# A nanobody at the surface of an M15 family metallopeptidase

The target, an M15 family metallopeptidase: MSLINEQAIFLRQMCNLIDYAEQHYATTGGELERTQAQHDANVKAGRSKATRSRHMDRCAIDLHFYQLNDGKFIEVTDKARLQNLGNYWKSLDPKNRWGGDWKNPFDPWHFERGVV

The starting nanobody, numbered sequentially along its chain: QVQLVESGGGLVQAGGSLRLSCAASGFLSDGDVSAWYRQAPGKEREWVAAISADDGSTKYADSVKGRFTISRDNAKNTVYLQMNSLKPEDTAVYYCYVVSEDRYWGQGTQVTVSA

Predicted complex (target, then binder):
């Protein structure tokens, strides 16, 4: 399957995830595409150990989730509260991976279409 | 550990209906998502429909919208796929797929739609 086909599938599934997430949380977007320069900076700073990020293929997105509490948005980052979003993402495709399932690093913002 | 058992497949003429069932054994969390996939011979497995346990929301592939309905019976811990207006191109092995942190697959049930 071509990279363009993978990117198109990812983008449609990302839209489905966002629609679902907005039923539960205020949702904002973070990084979609990561350039080589950004990736190299992340590796140098110890923020990434991967040779290549799926963000560099436009097959990942970072999303941030908030709950309104006493007039203030409070970001939700714990695995238990976000597990439904991780499950939903993974249900759309066997290739889909959620960074909230990871331990080193734990990355609850990260949703990707994997290669394997 | 969760085990999934599909049933309800079979041979049906075009225009007919079938109802697939997926019974789950074991414990599922409130945040689980159940889905149906299908795989026709020589094709990749494709997503068909999903239902979320926490809010009951549903989503369908464009190819089945208006013809298929996914539903869940929480008391029986069972997910259903009602397939109406069946077409020969719906012929496939249908798989139940549940995500509850881990991923679980059923063994599949054959649906054959004759012209």
């Amino acid at each position: 399957m071509s990279l363009i086909n993978e990117q198109a599938i990812f983008l449609r599934q990302m839209c489905n995830l966002i629609d679902y997430a907005e039923q539960h949380y205020a949702t904002t977007g973070g990084e979609l595409e990561r350039t080589q320069a950004q990736h190299d900076a992340n590796v140098k700073a110890g923020r990434s150990k991967a040779t290549r990020s799926r963000h560099m293929d436009r097959c990942a997105i970072d999303l941030h989730f908030y709950q309104l509490n006493d007039g203030k948005f409070i970001e939700v980052t714990d695995k238990a509260r976000l597990q439904n979003l991780g499950n939903y993402w993974k249900s759309l495709d066997p290739k889909n991976r959620w960074g909230g399932d990871w331990k080193n690093p734990f990355d609850p913002w990260h949703f990707e279409r994997g290669v394997v | 550990q969760v085990q999934l058992v599909e049933s309800g497949g079979g041979l049906v003429q075009a225009g007919g209906s079938l109802r697939l069932s997926c019974a789950a054994s074991g414990f599922l969390s409130d945040g689980d998502v159940s889905a149906w996939y299908r795989q026709a011979p020589g094709k990749e497995r494709e997503w068909v429909a999903a239902i979320s346990a926490d809010d009951g929301s549903t989503k369908y592939a464009d190819s089945v919208k208006g013809r298929f309905t996914i539903s869940r019976d929480n008391a029986k811990n069972t997910v259903y796929l009602q397939m109406n207006s069946l077409k020969p191109e719906d012929t496939a092995v249908y798989y139940c797929y549940v995500v509850s942190e881990d991923r679980y697959w059923g063994q599949g049930t054959q649906v054959t739609v004759s012209a």

All structures and binding outcomes described here were computed, and none was measured.

## CDR3 and CDR2 against the target's helices

The first mutant, E101Y, seemed to hurt predicted binding badly. In the starting design, Glu101 of the binder's CDR3 formed a salt bridge with target Lys79 and lay against Gln83, while its backbone hydrogen-bonded to target Asn87 and Lys90. Tyrosine kept the Gln83 contact and the bond to Lys90 but lost the salt bridge and the bond to Asn87. It also removed a negative charge from near the target's own Asp101, but any relief from repulsion was apparently outweighed. The starting design remained the parent sequence, the best so far and the basis for the next mutant.

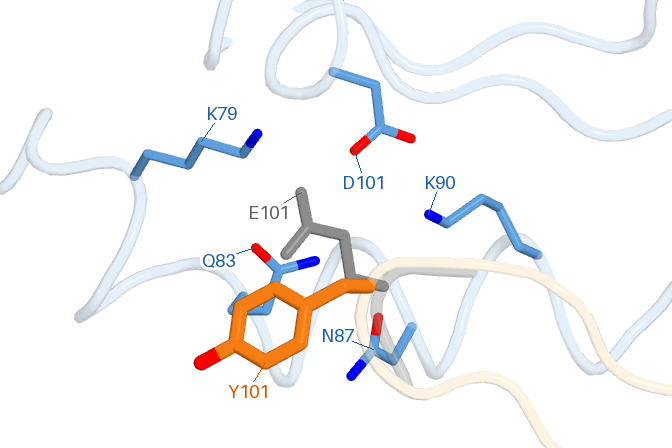
E101Y near target Lys79, Gln83, Asn87, Lys90 and Asp101, with the old side chain gray, the new one orange and target residues blue. Dashes in these pictures mark polar contacts in a single prediction; only those that persist from model to model count as bonds in the text.

With S52M introduced, the binder's predicted affinity held steady. Ser52 in CDR2 rested against target Tyr20, and the longer, flexible methionine also reached target Tyr88, as did binder Lys59. Across the interface, however, binder Tyr97 lost its hydrogen bond to the target's Lys90 backbone, and binder Glu101 let go of target Gln83 and Asn87. Gains and losses may have cancelled, and the substitution was not kept.

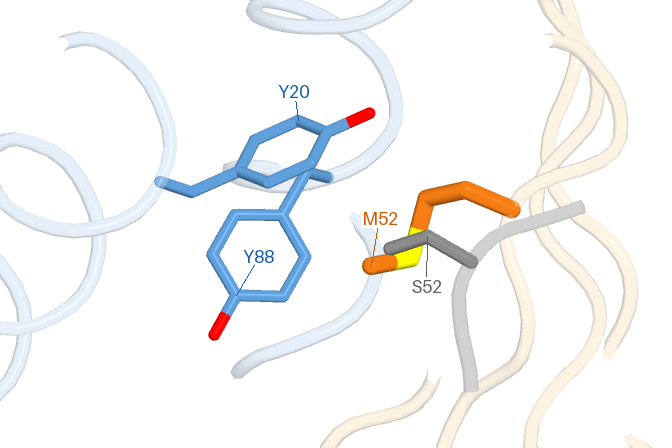
S52M beside target Tyr20 and Tyr88.

The computed read on D54N was probably no real difference in affinity. Asp54 in CDR2 had hydrogen-bonded to target Tyr20 and Asn84, whereas the neutral asparagine simply touched Asn84. Other contacts shifted too: binder Ser57 and Lys59 met target Tyr20 in place of Ser52, and binder Ala50 met target Tyr88, while some packing on target His24 and Pro94 was lost. The aspartate's hydrogen bonds therefore looked replaceable, but the parent sequence stayed as it was.

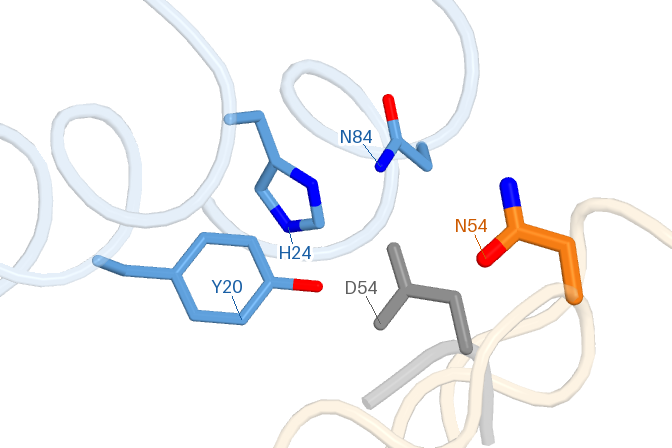
D54N with target Tyr20, His24 and Asn84.

## CDR3 along the helix and the loop beyond it

For the R103S mutant, modelled binding was weaker than that of the parent sequence. Arg103 in CDR3 lay across target Lys90 and Pro94 and hydrogen-bonded to the backbone of Lys90, Pro94 and Asn96, where a helix gives way to a loop and then a strand. Arginine suits such a site because its long side chain ends in a group that can donate to several carbonyl oxygens at once. Serine, presumably too short, made no lasting contact, and binder Tyr97 and Glu101 lost contacts as well.

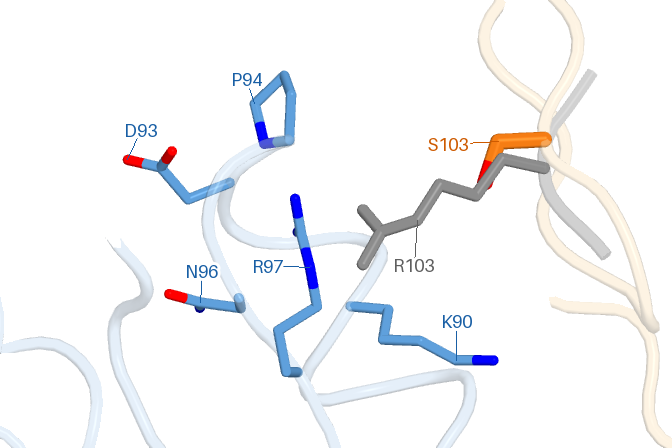
R103S facing target Lys90, Asp93, Pro94, Asn96 and Arg97.

E101L, set against the parent sequence, was predicted to bind far more weakly. Leucine kept none of the glutamate's contacts with target Lys79, Gln83, Asn87 or Lys90, and binder Arg103 lost its bond to the Lys90 backbone. An aromatic and an aliphatic replacement had now fared alike, suggesting that the charge pairing with Lys79 helped hold this part of CDR3 in place.

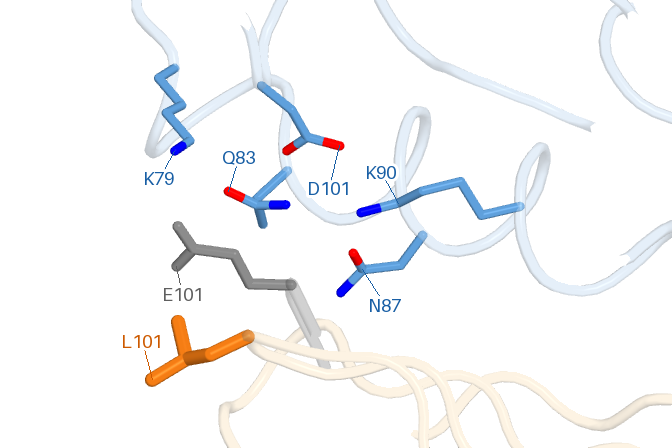
E101L with target Lys79, Gln83, Asn87, Lys90 and Asp101.

In the case of Y97K, affinity was expected to decrease sharply. Tyr97 in CDR3 had leaned on target Ser91 and hydrogen-bonded to the backbone of target Lys90. The lysine mutant could not be placed reliably on the target, so its contacts were unknown. A flexible, charged chain was plausibly a poor stand-in for a rigid ring that both packed and positioned a hydroxyl group.

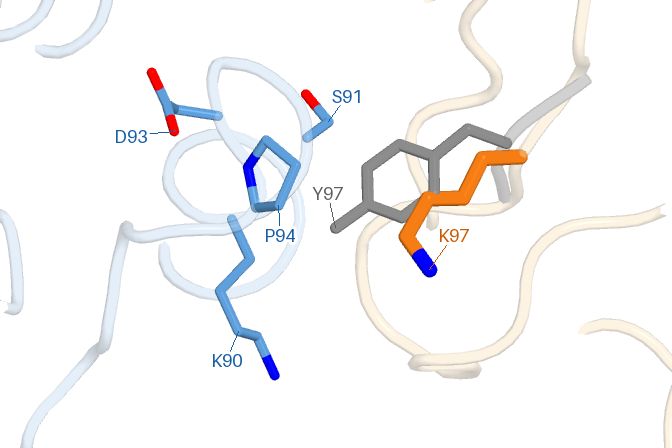
Y97K laid onto the parent sequence's pose, near target Lys90, Ser91, Asp93 and Pro94.

R103D seemed to do great harm to predicted binding. No dependable bound arrangement emerged to compare with the arginine's hold on target Lys90, Pro94 and Asn96. Aspartate is short and negative, and it cannot normally donate hydrogen bonds, so it would be a poor partner for backbone carbonyls.

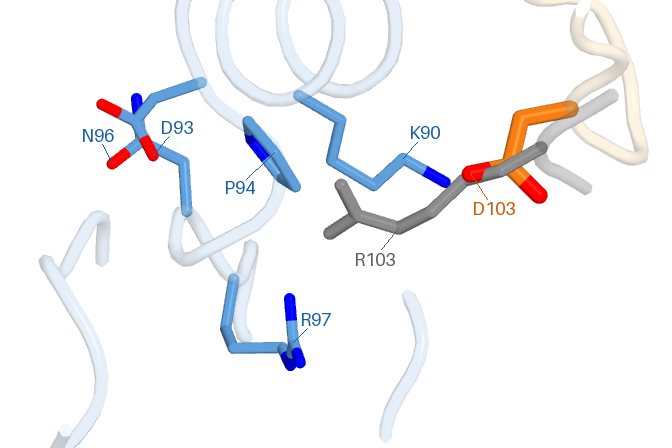
R103D near target Lys90, Asp93, Pro94, Asn96 and Arg97.

## Around target Asn87, Tyr88 and Ser91

With V99A introduced, computed affinity fell. Val99 in CDR3 nestled against target Asn87, Lys90 and Ser91 on one face of a helix, and alanine still touched the same residues with less bulk. New hydrogen bonds linked binder Trp47 to target Ser91 and binder Ser100 to target Lys90, but those from binder Glu101 to Asn87 and binder Arg103 to Lys90 disappeared. The smaller side chain probably filled the space less well and let the loop shift.

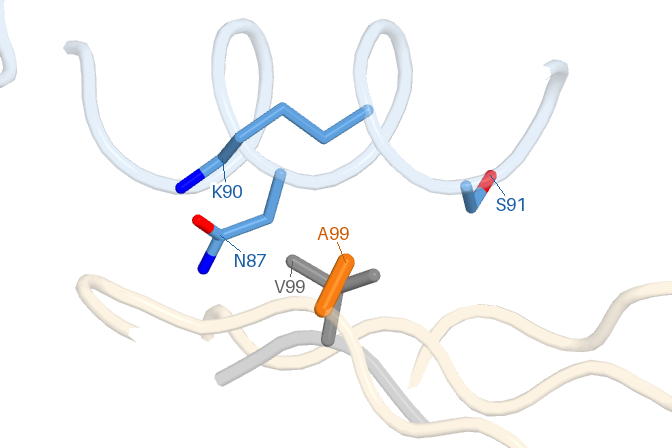
V99A against target Asn87, Lys90 and Ser91.

The read on S52F was a large loss in predicted affinity. Where the binder's serine had sat against target Tyr20, phenylalanine left the complex without a trustworthy structure. Since methionine had been tolerated, size alone was an unlikely cause. More probably, a broad, rigid ring could not adapt to the space beside target Tyr20 and Tyr88 as a flexible chain could.

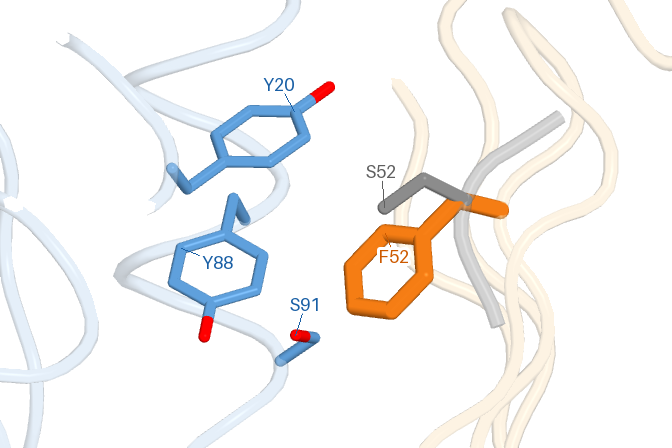
S52F beside target Tyr20, Tyr88 and Ser91.

For the D32E mutant, modelled binding was stronger than that of the parent sequence. Asp32 in CDR1 only grazed target Asn87, and glutamate, with the same charge and one more methylene, brushed target Asn84 as well. Such faint contacts did not explain the gain. D32E was carried forward in the new parent sequence.

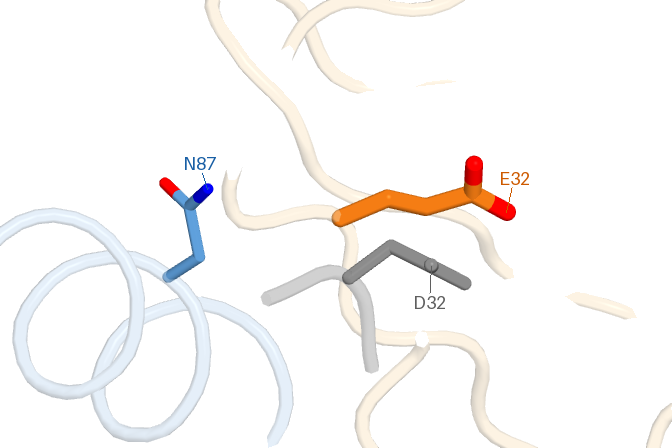
D32E next to target Asn87.

## CDR3 on either side of target Lys90

R103L, compared with the parent sequence now carrying Glu32, was predicted to bind much more weakly. The binder's arginine had still rested on target Lys90 and bonded to the backbone of Lys90, Pro94 and Asn96, whereas the leucine mutant's position on the target was uncertain. Leucine offers a hydrocarbon surface but no side-chain donors, which pointed to arginine's polar tip as an important feature.

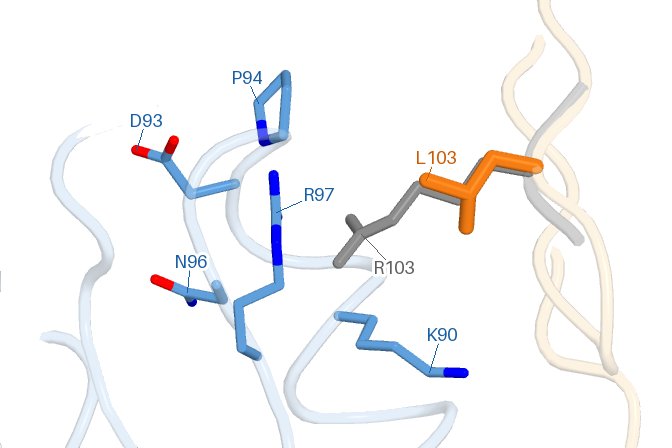
R103L with target Lys90, Asp93, Pro94, Asn96 and Arg97.

In the case of R103Y, affinity was expected to decrease. Tyrosine found no stable contact to replace the arginine's bonds to the target backbone. Its hydroxyl can donate a hydrogen bond, but a neutral group on a stiff ring probably could not reproduce the geometry or charge of a guanidinium. The contacts did not show why tyrosine and serine cost less than leucine.

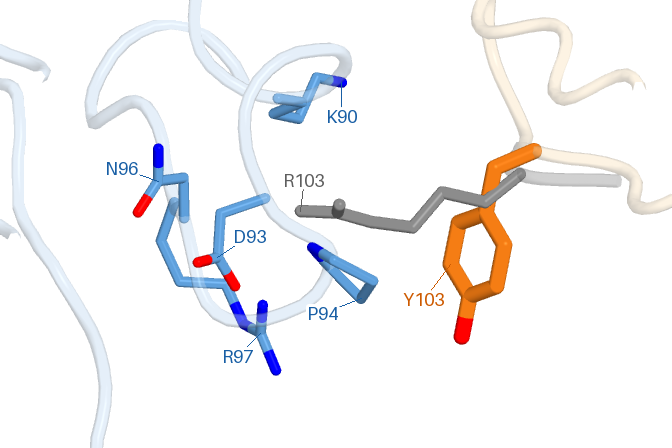
R103Y opposite target Lys90, Asp93, Pro94, Asn96 and Arg97.

V99N appeared, in the prediction, to hurt binding severely. The binder's valine had fitted against target Asn87, Lys90 and Ser91, but the mutant yielded no reliable complex. Asparagine is not much different in size, so the likelier problems were its shape and the cost of burying a polar amide without suitable partners.

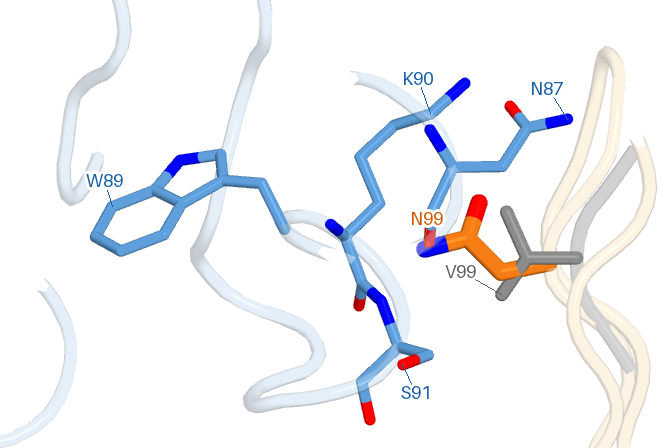
V99N laid onto the parent sequence's pose, near target Asn87, Trp89, Lys90 and Ser91.

## CDR2 and the helix bearing target Tyr20

With S57Y introduced, the binder's predicted affinity rose. Ser57 in CDR2 had touched only target Tyr20, whereas tyrosine also reached Gln23 and Tyr88, spanning neighbouring target helices. In addition, binder Ser52 gained a hydrogen bond to Tyr20, and binder Lys59 came to rest on target Asn16. The ring probably covered surface that serine had left open. S57Y joined D32E in the parent sequence.

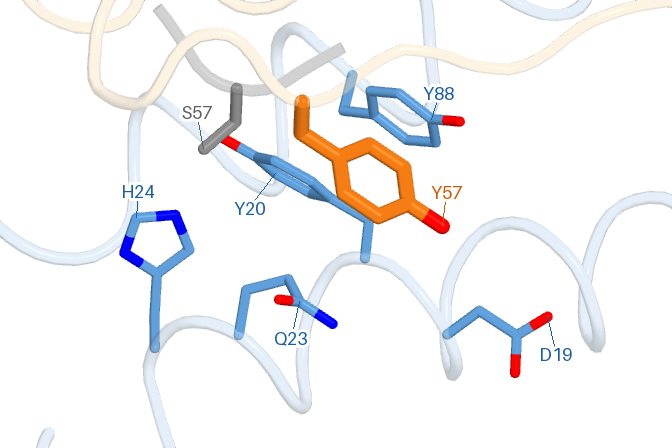
S57Y among target Asp19, Tyr20, Gln23, His24 and Tyr88.

## CDR1 and CDR3 at target Asn87

The computed read on G31K was probably no real change in affinity. Gly31 in CDR1 hydrogen-bonded to target Asn87 through its backbone, and lysine preserved that bond while lying along target Gln83 and Asn84. Binder Asp54 also replaced Ser52 as a hydrogen-bond partner of target Tyr20. The added surface contact may have been too loose to repay the cost of restraining a flexible side chain, and glycine was retained.

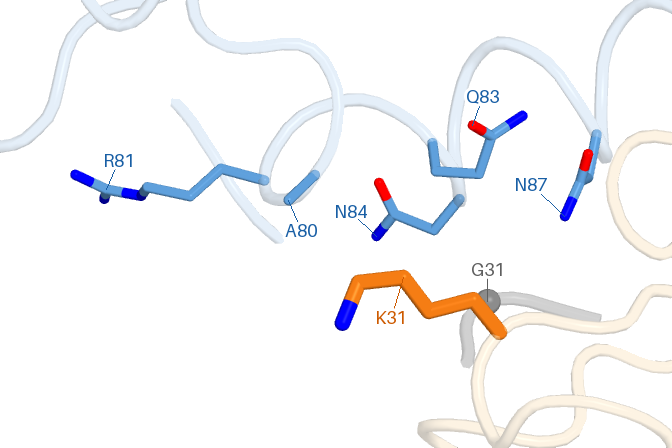
G31K near target Ala80, Arg81, Gln83, Asn84 and Asn87.

The V33A mutant's modelled binding was weaker than that of the parent sequence. Val33 in CDR1 pressed against target Asn87, Tyr88 and Ser91, but alanine reached only Asn87, and binder Ser52 lost its hydrogen bond to target Tyr20. New contacts from binder Ala35 to target Ser91 and from binder Ser100 to target Lys90 apparently did not compensate. As at binder position 99, removing valine's methyl groups probably loosened the packing on the helix.

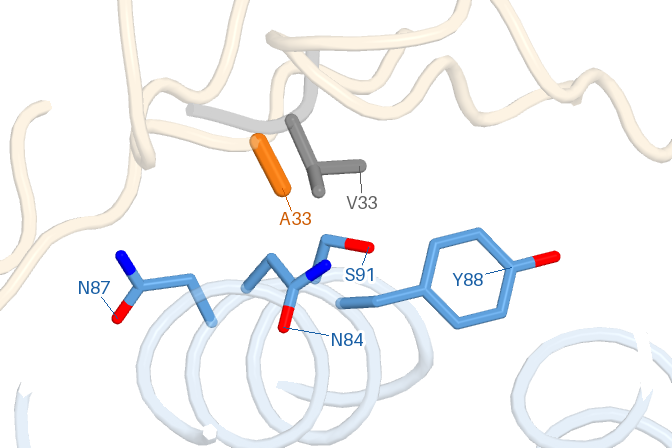
V33A against target Asn84, Asn87, Tyr88 and Ser91.

V99L, set against the parent sequence, was predicted to bind far more weakly. The valine's fit on target Asn87, Lys90 and Ser91 gave way to a complex too uncertain to interpret. Leucine is also hydrophobic, but it is longer and branches farther from the backbone. Together with alanine and asparagine, it suggested a site sensitive to size and shape as well as polarity.

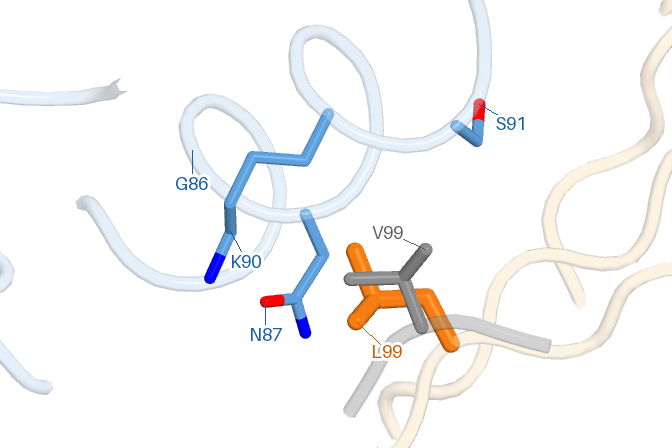
V99L beside target Gly86, Asn87, Lys90 and Ser91.

## The interface as a whole

The best design overall was D32E/S57Y, which had a confidently modelled interface and was predicted to bind better than the starting nanobody.

Its sequence: QVQLVESGGGLVQAGGSLRLSCAASGFLSDGEVSAWYRQAPGKEREWVAAISADDGYTKYADSVKGRFTISRDNAKNTVYLQMNSLKPEDTAVYYCYVVSEDRYWGQGTQVTVSA

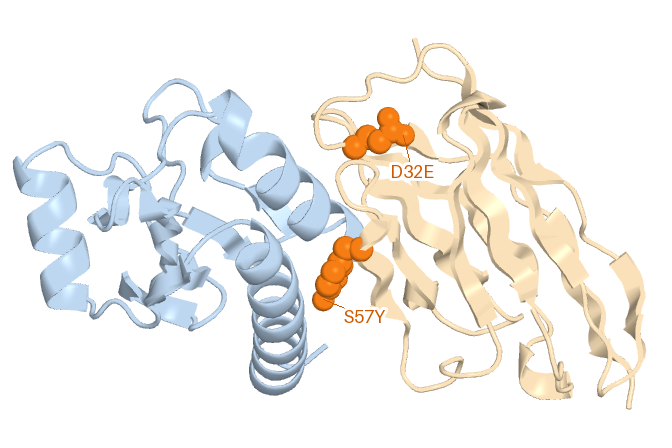
The whole D32E/S57Y complex, with the target pale blue, the binder pale orange and the substituted side chains as orange spheres.

The predictions favored a CDR3 closely matched to the target's surface from Lys79 to Asn96. That meant tyrosine at binder position 97 against target Ser91, a compact valine at 99 on the helix, an acidic side chain at 101 reaching target Lys79, and arginine at 103 donating hydrogen bonds to the target backbone. In CDR1 they favored valine over alanine at 33 and, for unclear reasons, glutamate over aspartate at 32. In CDR2 they favored tyrosine at 57, covering target Tyr20, Gln23 and Tyr88.

Other binder residues contributed contacts but were never varied. Framework Tyr37, Trp47 and Trp105 lined the target from Ser91 to Pro94, Asp55 hydrogen-bonded to target His24, and Lys59 formed a salt bridge with target Asp19 in the final complex.

The predictions tolerated lysine at binder position 31, methionine at 52 and asparagine at 54 without rewarding them. They favored avoiding a phenyl ring at 52, lysine at 97, uncharged bulk at 101, a smaller side chain at 33, and every replacement tried for Val99 or Arg103.